The target was the biotin/lipoyl-binding protein of a Bacillota bacterium, possibly a single domain of it.

Target sequence: MTLYKVTIEDRVYEVKVEEIETKGAVKTEAVTKETPKTSATQTETVDGTPVPAPLAGTVLSVKVKVGDKVSAGDVLLSLEALKLENEIVSPVAGTVAQIVSTGESVAANQVIAIIN

Starting antibody Fv, numbered sequentially along each chain: VH: EVQLQESGPSLVKPSQTLSLTCSVTGDGKFGALDSWIRKFPGNKLEYMGYIFYSFSAYYHPSLKSRISITRDTSKNQYYLQLNSVTTEDTATYYCARGQLYYWGQGTSVTVSS VL: DIVLTQSPATLSVTPGDSVSLSCRASQSIYNDIHWYQQKSHESPRLLIKYTKTLKSGIPSRFSGSGSGTDFTLSINSVETEDFGMYFCQQRYSTNSTFGGGTKLEIK

The two are predicted to dock like this:
């Protein structure tokens, strides 16, 4: 699962075959350049704000489930990186649409949750 | 022991850009959500916006056309830029981290000719 | 925008009194209300998150209650250091908003 928002490189984050839409409307005063470089490899359409991993690591625990309501700053999961536990929070308020599972390895900038 | 300190000008002329810096010390973690809040004369608080790591920023709808929040993680600093200020932007500006768990001491900014 | 209406605007009490401060939301925000205190010449400080969870180090005389649209901050036996402004905040929407505040002052 690949999750991130905003400046989407040649990597995927809830990628559409077509254009990815984000909650960048909050910051889309044409300033944020939320026009991502969409990876053509993902055919699933997933609406919402992608949550990218700030660092690579292994998912230690998932604190929420699909369907849960979260606010900006609520903890979604914890990652282990270099033997340190890192809590990863939601950037926005919304409903958890997707989230990675405990035990998964994630790369930096990989999308680990989608909040819609 | 986390400490936040605002810095920048205390007086800005109308139509200019207000630029403020928040310096954070005592915290070795990445700042997940770093915020700017202002308090107007009359004690009204406004949540101006926040930045999520170095990925994205989120702004109050009334400010979207003229606000920018950015970060330099190597310095553990983040910044507010507010363009085209008017006297209505006179306020005390606070930076905060952790969804307003930690607050700076505030810096008073007057917009006046 | 989710509007938070705090009442009363000012509350004058004697130390030792118990008080309740109201915050009403323009729509249901479930339990997503957070309370801050700001004393004169100080920055705001977080007291309570998610309606009733006290931040570490906040005296137990502070408590919160409510749900949906009606929320209350209670102070049992007000102490002299408790006088100042109290604000509520919602984070239910990404566009977070504050109430207008209640001033707690000495009678």

All structures, and all verdicts on whether binding rose, fell or held, came from computation rather than measurement.

## Variant 1

Heavy-chain Phe30Met, Phe52Gln and Ser56Gly, with light-chain Tyr50Gln, were predicted to diminish binding greatly. Phe52 had rested against target Val51, Val89 and Pro91, and light-chain Tyr50 had hydrogen-bonded to target Asp74. The variant could not be placed reliably, so the starting design remained the running best.

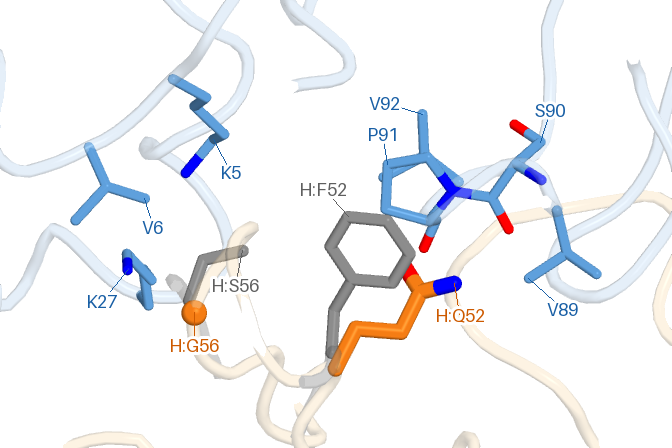
Heavy-chain Phe52Gln and Ser56Gly overlaid on the earlier pose, with target Val89 and Pro91; old side chains are gray, new ones orange and target residues blue. Each close-up shows one of several predicted models, with close polar atoms joined by dashes; the description keeps to bonds found in a majority of the models.

## Variant 2

With heavy-chain Phe52Lys and Tyr58Arg and light-chain Tyr50Val, the antibody was predicted to bind far more weakly. Both heavy-chain rings had covered target Pro91, with Tyr58 also reaching Val92. Charged replacements probably suited this nonpolar patch poorly, though no dependable pose emerged to show it.

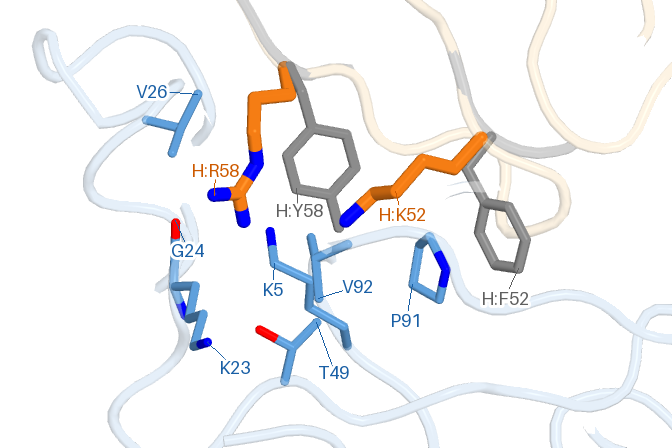
Heavy-chain Tyr58Arg and Phe52Lys overlaid on the earlier pose, with target Pro91 and Val92.

## Variant 3

Heavy-chain Phe55Val and Ser56Lys, plus light-chain Tyr92Gly, were computed to be unfavorable. Phe55 had spanned target Pro52, Ala53 and Pro54, whereas valine reached only Pro52. Gly92 gave up tyrosine's contacts with target Lys69. As the pose shifted, light-chain Arg91 and Thr94 also lost hydrogen bonds to the target backbone, so the cost may have been widely spread.

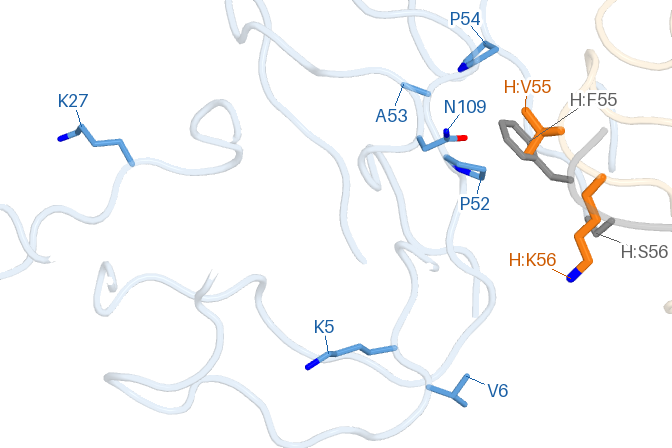
Heavy-chain Phe55Val and Ser56Lys, with target Pro52, Ala53 and Pro54.

## Variant 4

Heavy-chain Phe52Tyr alone was predicted to boost binding. The ring stayed against target Val89 and Pro91, exchanged Val51 for Ser90 in a shifted pose, and added a hydrogen bond to the Val89 backbone. The likely advantage was that tyrosine could cover nonpolar surface while its hydroxyl satisfied an exposed backbone group. This variant became the running best.

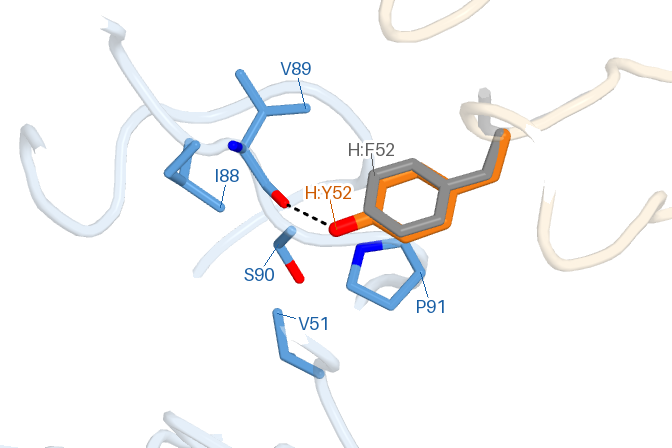
Heavy-chain Phe52Tyr, the old binder overlaid on the new pose, with target Val89, Ser90 and Pro91.

## Variant 5

The variant carrying heavy-chain Gly98Asn and light-chain Asp32Lys and Ser93Asp was predicted to bind more tightly. Asp32 had hydrogen-bonded to target Ser71; lysine lay against that serine and formed a salt bridge with target Asp74. Asn98 and Asp93 made little or no contact. Charge pairing was a plausible explanation, although it was not tested alone and the pose moved. All three swaps were carried forward.

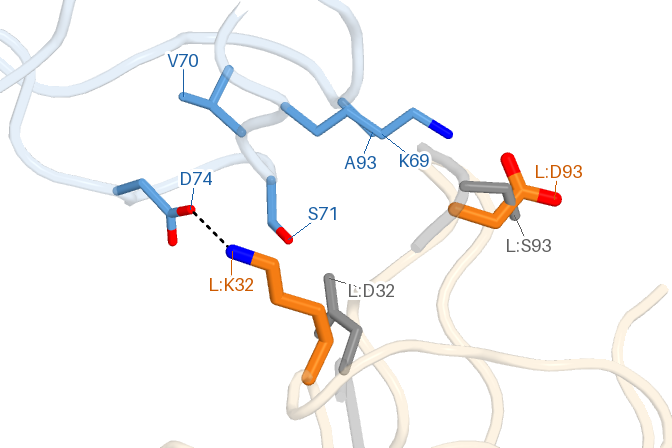
Light-chain Asp32Lys and Ser93Asp, with target Ser71, Asp74 and Ala93.

## Variant 6

Heavy-chain Tyr53Lys and Ser56Asp, together with light-chain Tyr30Phe and Lys32Gln, were computed to be highly unfavorable. Neutral glutamine could not reproduce the salt bridge to target Asp74. The variant also lacked the Tyr53 side chain, which had touched target Pro54 and hydrogen-bonded to the Glu87 backbone. Its position on the target was too uncertain to assign blame.

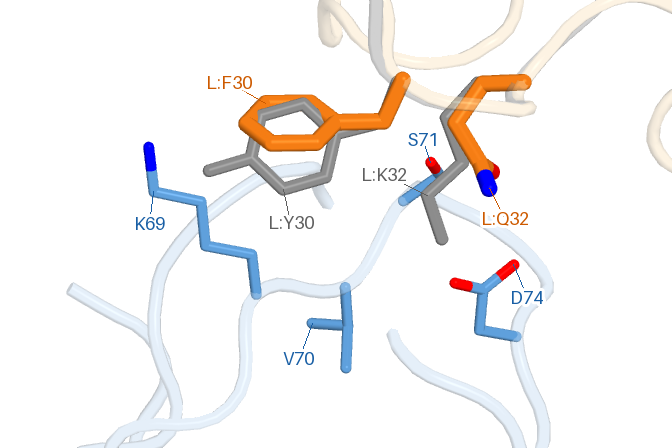
Light-chain Lys32Gln and Tyr30Phe overlaid on the earlier pose, with target Lys69, Ser71 and Asp74.

## Variant 7

Weaker binding was predicted for heavy-chain Ala57Thr and Tyr58Leu with light-chain Tyr30Arg. Leucine lost tyrosine's hold on target Pro91 and Val92, and Thr57 found no lasting partner. Arg30 only grazed target Lys69, perhaps because like charges repel. The shifted pose also drew heavy-chain Phe55 away from the target.

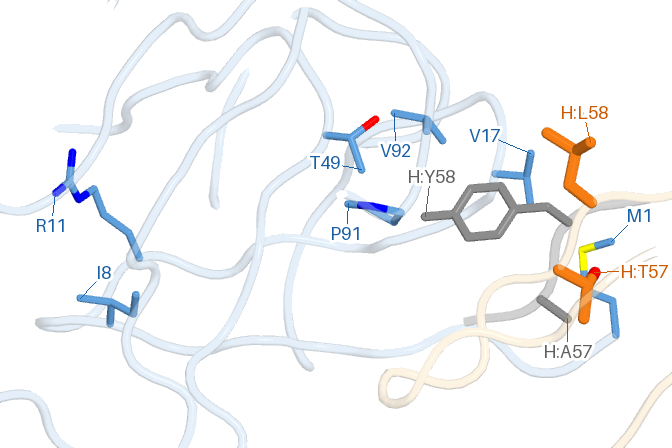
Heavy-chain Tyr58Leu and Ala57Thr, with target Pro91 and Val92.

## Variant 8

Combining heavy-chain Phe55Met with light-chain Tyr30Gln and Thr94Ile was predicted to diminish binding sharply. Methionine retained target Pro52 and Pro54 but not Ala53, and Gln30 still met target Lys69. Isoleucine, lacking a hydroxyl, traded threonine's hydrogen bond to the target Ala93 backbone for contact with Val92. These modest changes did not fully explain so large a drop.

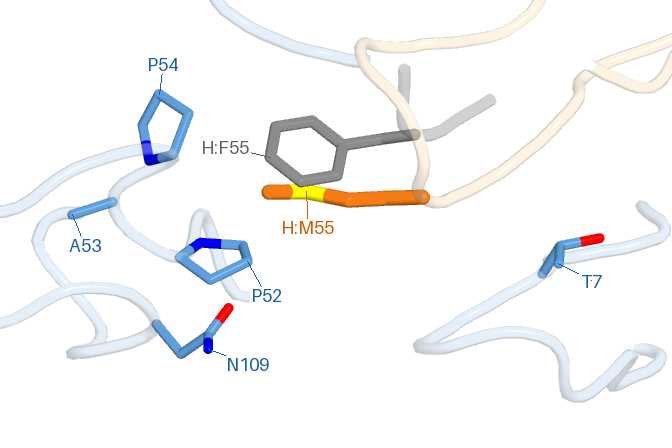
Heavy-chain Phe55Met, with target Pro52, Ala53 and Pro54.

## Variant 9

Heavy-chain Tyr50Phe and Tyr53Trp, with light-chain Arg91Glu, gave a variant predicted to bind much more weakly. It adopted a different pose, with Phe50 and Glu91 against target Leu82. Their predecessors' hydrogen bonds, to target Pro91 and Ser71 respectively, were gone. Trp53 touched target Pro54 and Ile88 and hydrogen-bonded to Asn86, which evidently did not compensate.

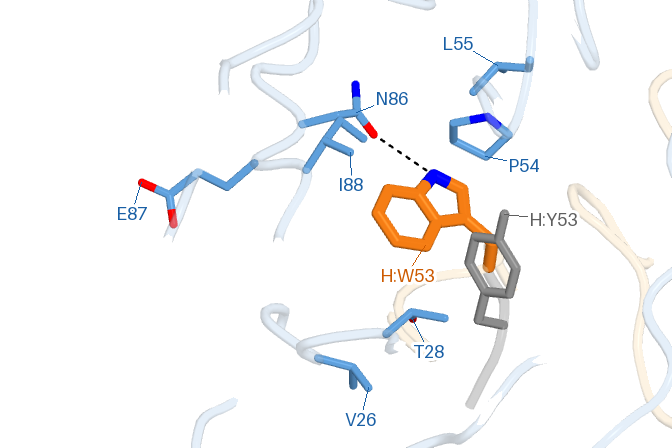
Heavy-chain Tyr53Trp, the old binder overlaid on the new pose, with target Pro54, Asn86 and Ile88.

## Variant 10

On its own, heavy-chain Tyr50Glu was computed to be strongly unfavorable. Tyrosine had hydrogen-bonded to the backbone of target Pro91, which offers a carbonyl but no amide hydrogen. A charged glutamate cannot donate to that carbonyl, which may explain why no convincing complex was found.

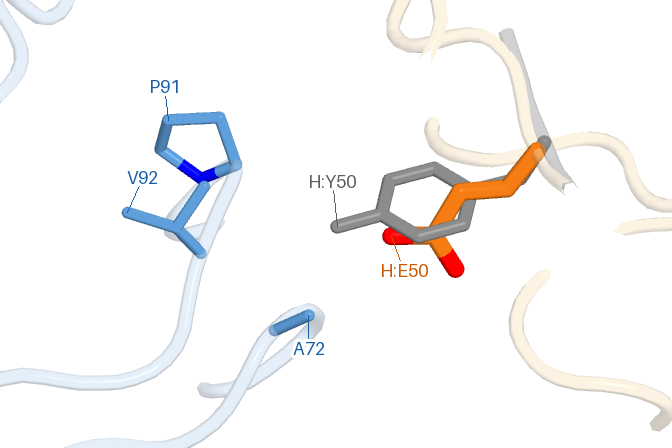
Heavy-chain Tyr50Glu overlaid on the earlier pose, with target Ala72, Pro91 and Val92.

## Variant 11

Much weaker binding was predicted after heavy-chain Tyr52Val and light-chain Tyr50Phe and Tyr92Ser. Val52 kept only target Pro91, losing Ser90 and both the contact and the hydrogen bond with Val89. Phe50 still adjoined target Asp74 but could no longer hydrogen-bond to it, while Ser92 hardly engaged the target. The two lost hydrogen bonds probably contributed.

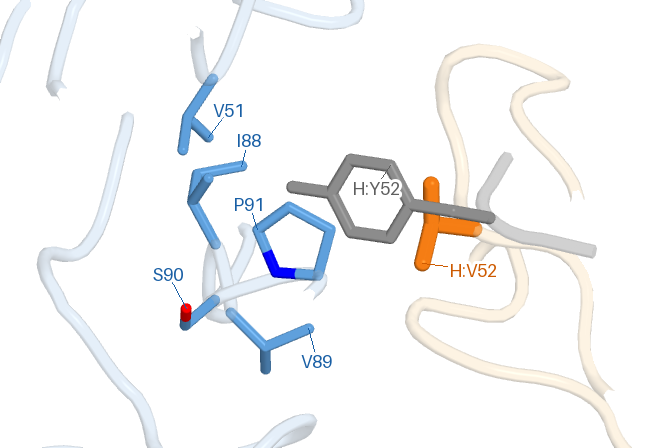
Heavy-chain Tyr52Val, with target Val89, Ser90 and Pro91.

## Variant 12

The single swap heavy-chain Tyr58Gln was predicted to diminish binding. Glutamine maintained contact with target Val92 but let go of Pro91. A flat aromatic ring probably fitted this nonpolar surface better than a flexible amide did.

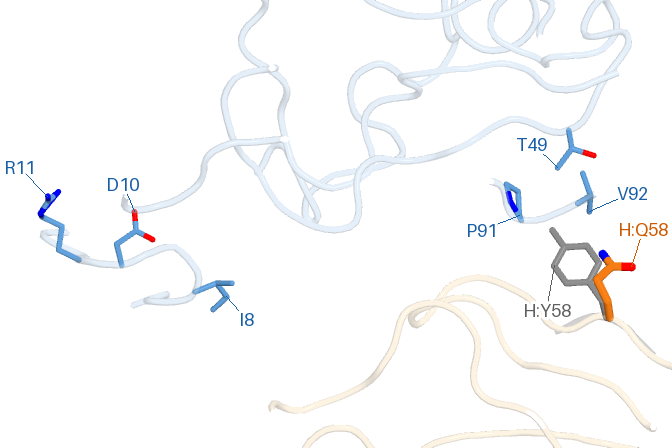
Heavy-chain Tyr58Gln, with target Pro91 and Val92.

## Variant 13

Heavy-chain Phe55Gly and Tyr101Asp, with light-chain Tyr30Ser and Tyr92Asp, were computed to be favorable. Asp92 formed a salt bridge with target Lys69, which tyrosine had only brushed, and Ser30 stayed against that lysine. Gly55 surrendered its contacts with target Pro52 through Pro54, and Asp101 made no lasting ones.

The pose shifted, bringing heavy-chain Phe30 against target Asn86 and heavy-chain Gly31 into a backbone-to-backbone hydrogen bond with target Val89, while heavy-chain Tyr58 left Pro91. The salt bridge and the new seating may both have helped, but neither was isolated. The running best took on all four swaps.

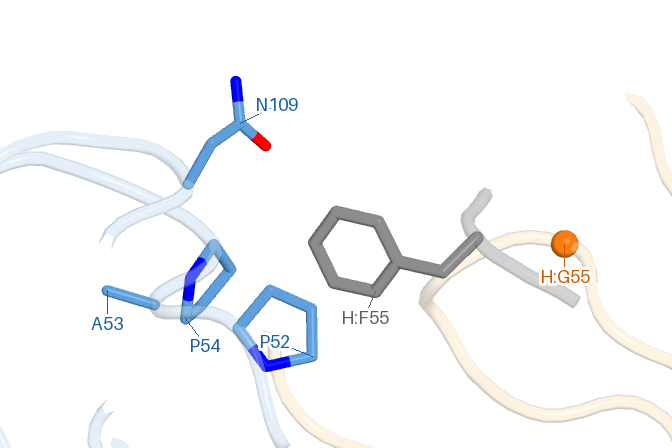
Heavy-chain Phe55Gly, with target Pro52, Ala53 and Pro54.

## Variant 14

Heavy-chain Phe30Tyr was predicted to leave binding about unchanged. Phenylalanine had lain against target Pro54, Leu55 and Asn86, whereas tyrosine made no stable contact. A new hydrogen bond from heavy-chain Gln99 to the target Gly73 backbone may have offset the loss. The swap was not kept.

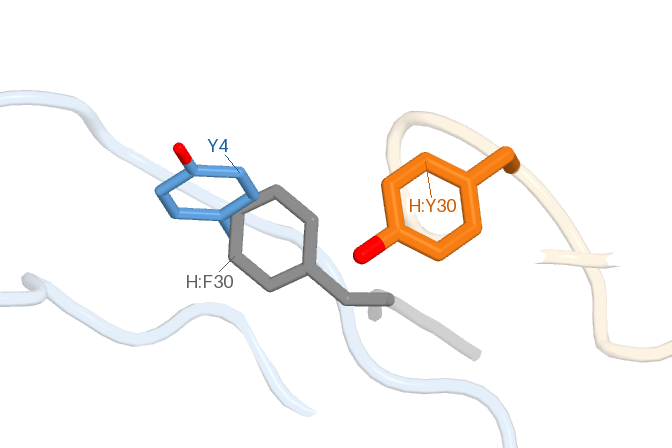
Heavy-chain Phe30Tyr, the old binder overlaid on the new pose, with target Tyr4.

## Variant 15

The antibody bearing heavy-chain Leu33Pro and Tyr50Phe and light-chain Asp92Gly was predicted to bind far more weakly. Leu33 had nestled against target Ala72, Gly73 and Pro91. The other swaps removed the hydroxyl that bonded to target Pro91 and the charge that paired with Lys69. Any of these changes could have mattered, and no trustworthy pose was obtained.

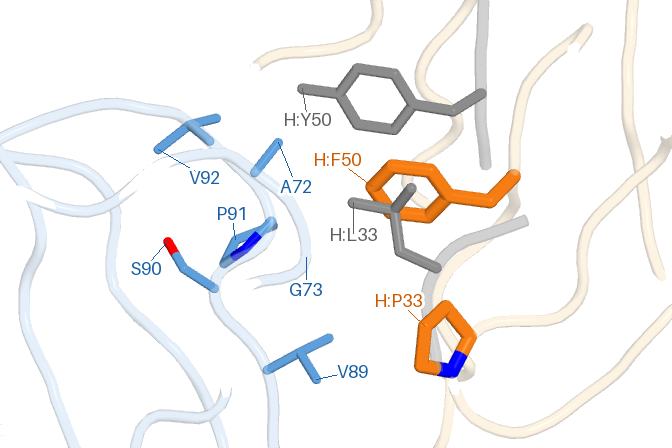
Heavy-chain Leu33Pro and Tyr50Phe, with target Ala72, Gly73 and Pro91.

## Variant 16

Four heavy-chain swaps, Gly31Trp, Leu33Ile, Tyr52Asp and Asn98Ile, were predicted to diminish binding severely. Trp31 took over the target Pro54, Leu55 and Asn86 patch, where heavy-chain Phe30 lost contacts. Ile33 touched target Gly73 and Val89 but lost Ala72 and Pro91, and Ile98 found no partner. Neither Trp31 nor Asp52 preserved its predecessor's hydrogen bond to the Val89 backbone, a likely part of the cost.

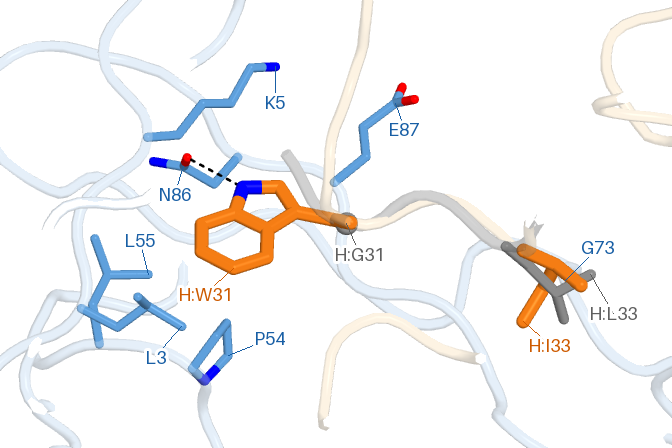
Heavy-chain Gly31Trp and Leu33Ile, the old binder overlaid on the new pose, with target Pro54, Leu55, Gly73 and Asn86.

## The final design

Variant 13 was the best overall, with a confidently modelled interface, and was predicted to bind far more tightly than the start. It carried heavy-chain Phe52Tyr, Phe55Gly, Gly98Asn and Tyr101Asp, and light-chain Tyr30Ser, Asp32Lys, Tyr92Asp and Ser93Asp.

Final sequence: VH: EVQLQESGPSLVKPSQTLSLTCSVTGDGKFGALDSWIRKFPGNKLEYMGYIYYSGSAYYHPSLKSRISITRDTSKNQYYLQLNSVTTEDTATYYCARNQLDYWGQGTSVTVSS VL: DIVLTQSPATLSVTPGDSVSLSCRASQSISNKIHWYQQKSHESPRLLIKYTKTLKSGIPSRFSGSGSGTDFTLSINSVETEDFGMYFCQQRDDTNSTFGGGTKLEIK

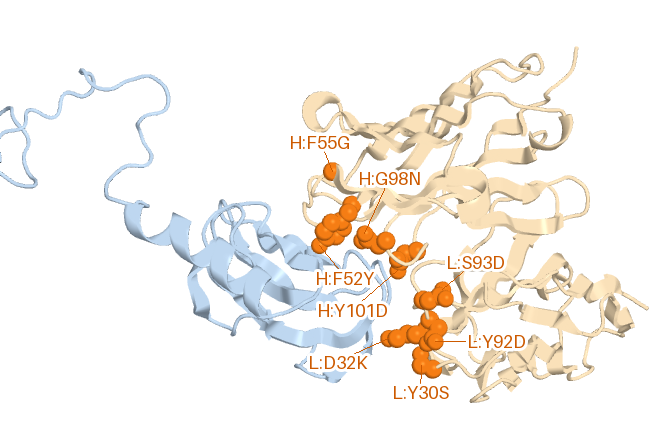
The final complex, with the target pale blue, the binder pale orange and side chains differing from the start as orange spheres.

The predictions favored tyrosines at heavy-chain 50 and 52, able to cover nonpolar surface while hydrogen-bonding to the backbone of target Pro91 and Val89. Tyrosine was also preferred to glutamine at heavy-chain 58, though tested before the final pose arose. Around this core, heavy-chain Gly31 bonded to target Val89, Leu33 covered Ala72 and Gly73, and Tyr53 and Phe30 met Pro54. Phe30's contacts appeared dispensable, as did the ring at heavy-chain 55.

On the light-chain side, the favored designs paired opposite charges, Lys32 with target Asp74 and Asp92 with target Lys69, although these swaps were only tested alongside others. Hydrogen bonds from light-chain Tyr50 to target Asp74, Arg91 to Ser71 and Ala72, and Thr94 to Ala93 completed the interface.

The predictions argued against charged or small side chains in place of the heavy-chain tyrosines around target Pro91, and against combinations that removed the light-chain salt bridges or the hydroxyls of light-chain Tyr50 and Thr94.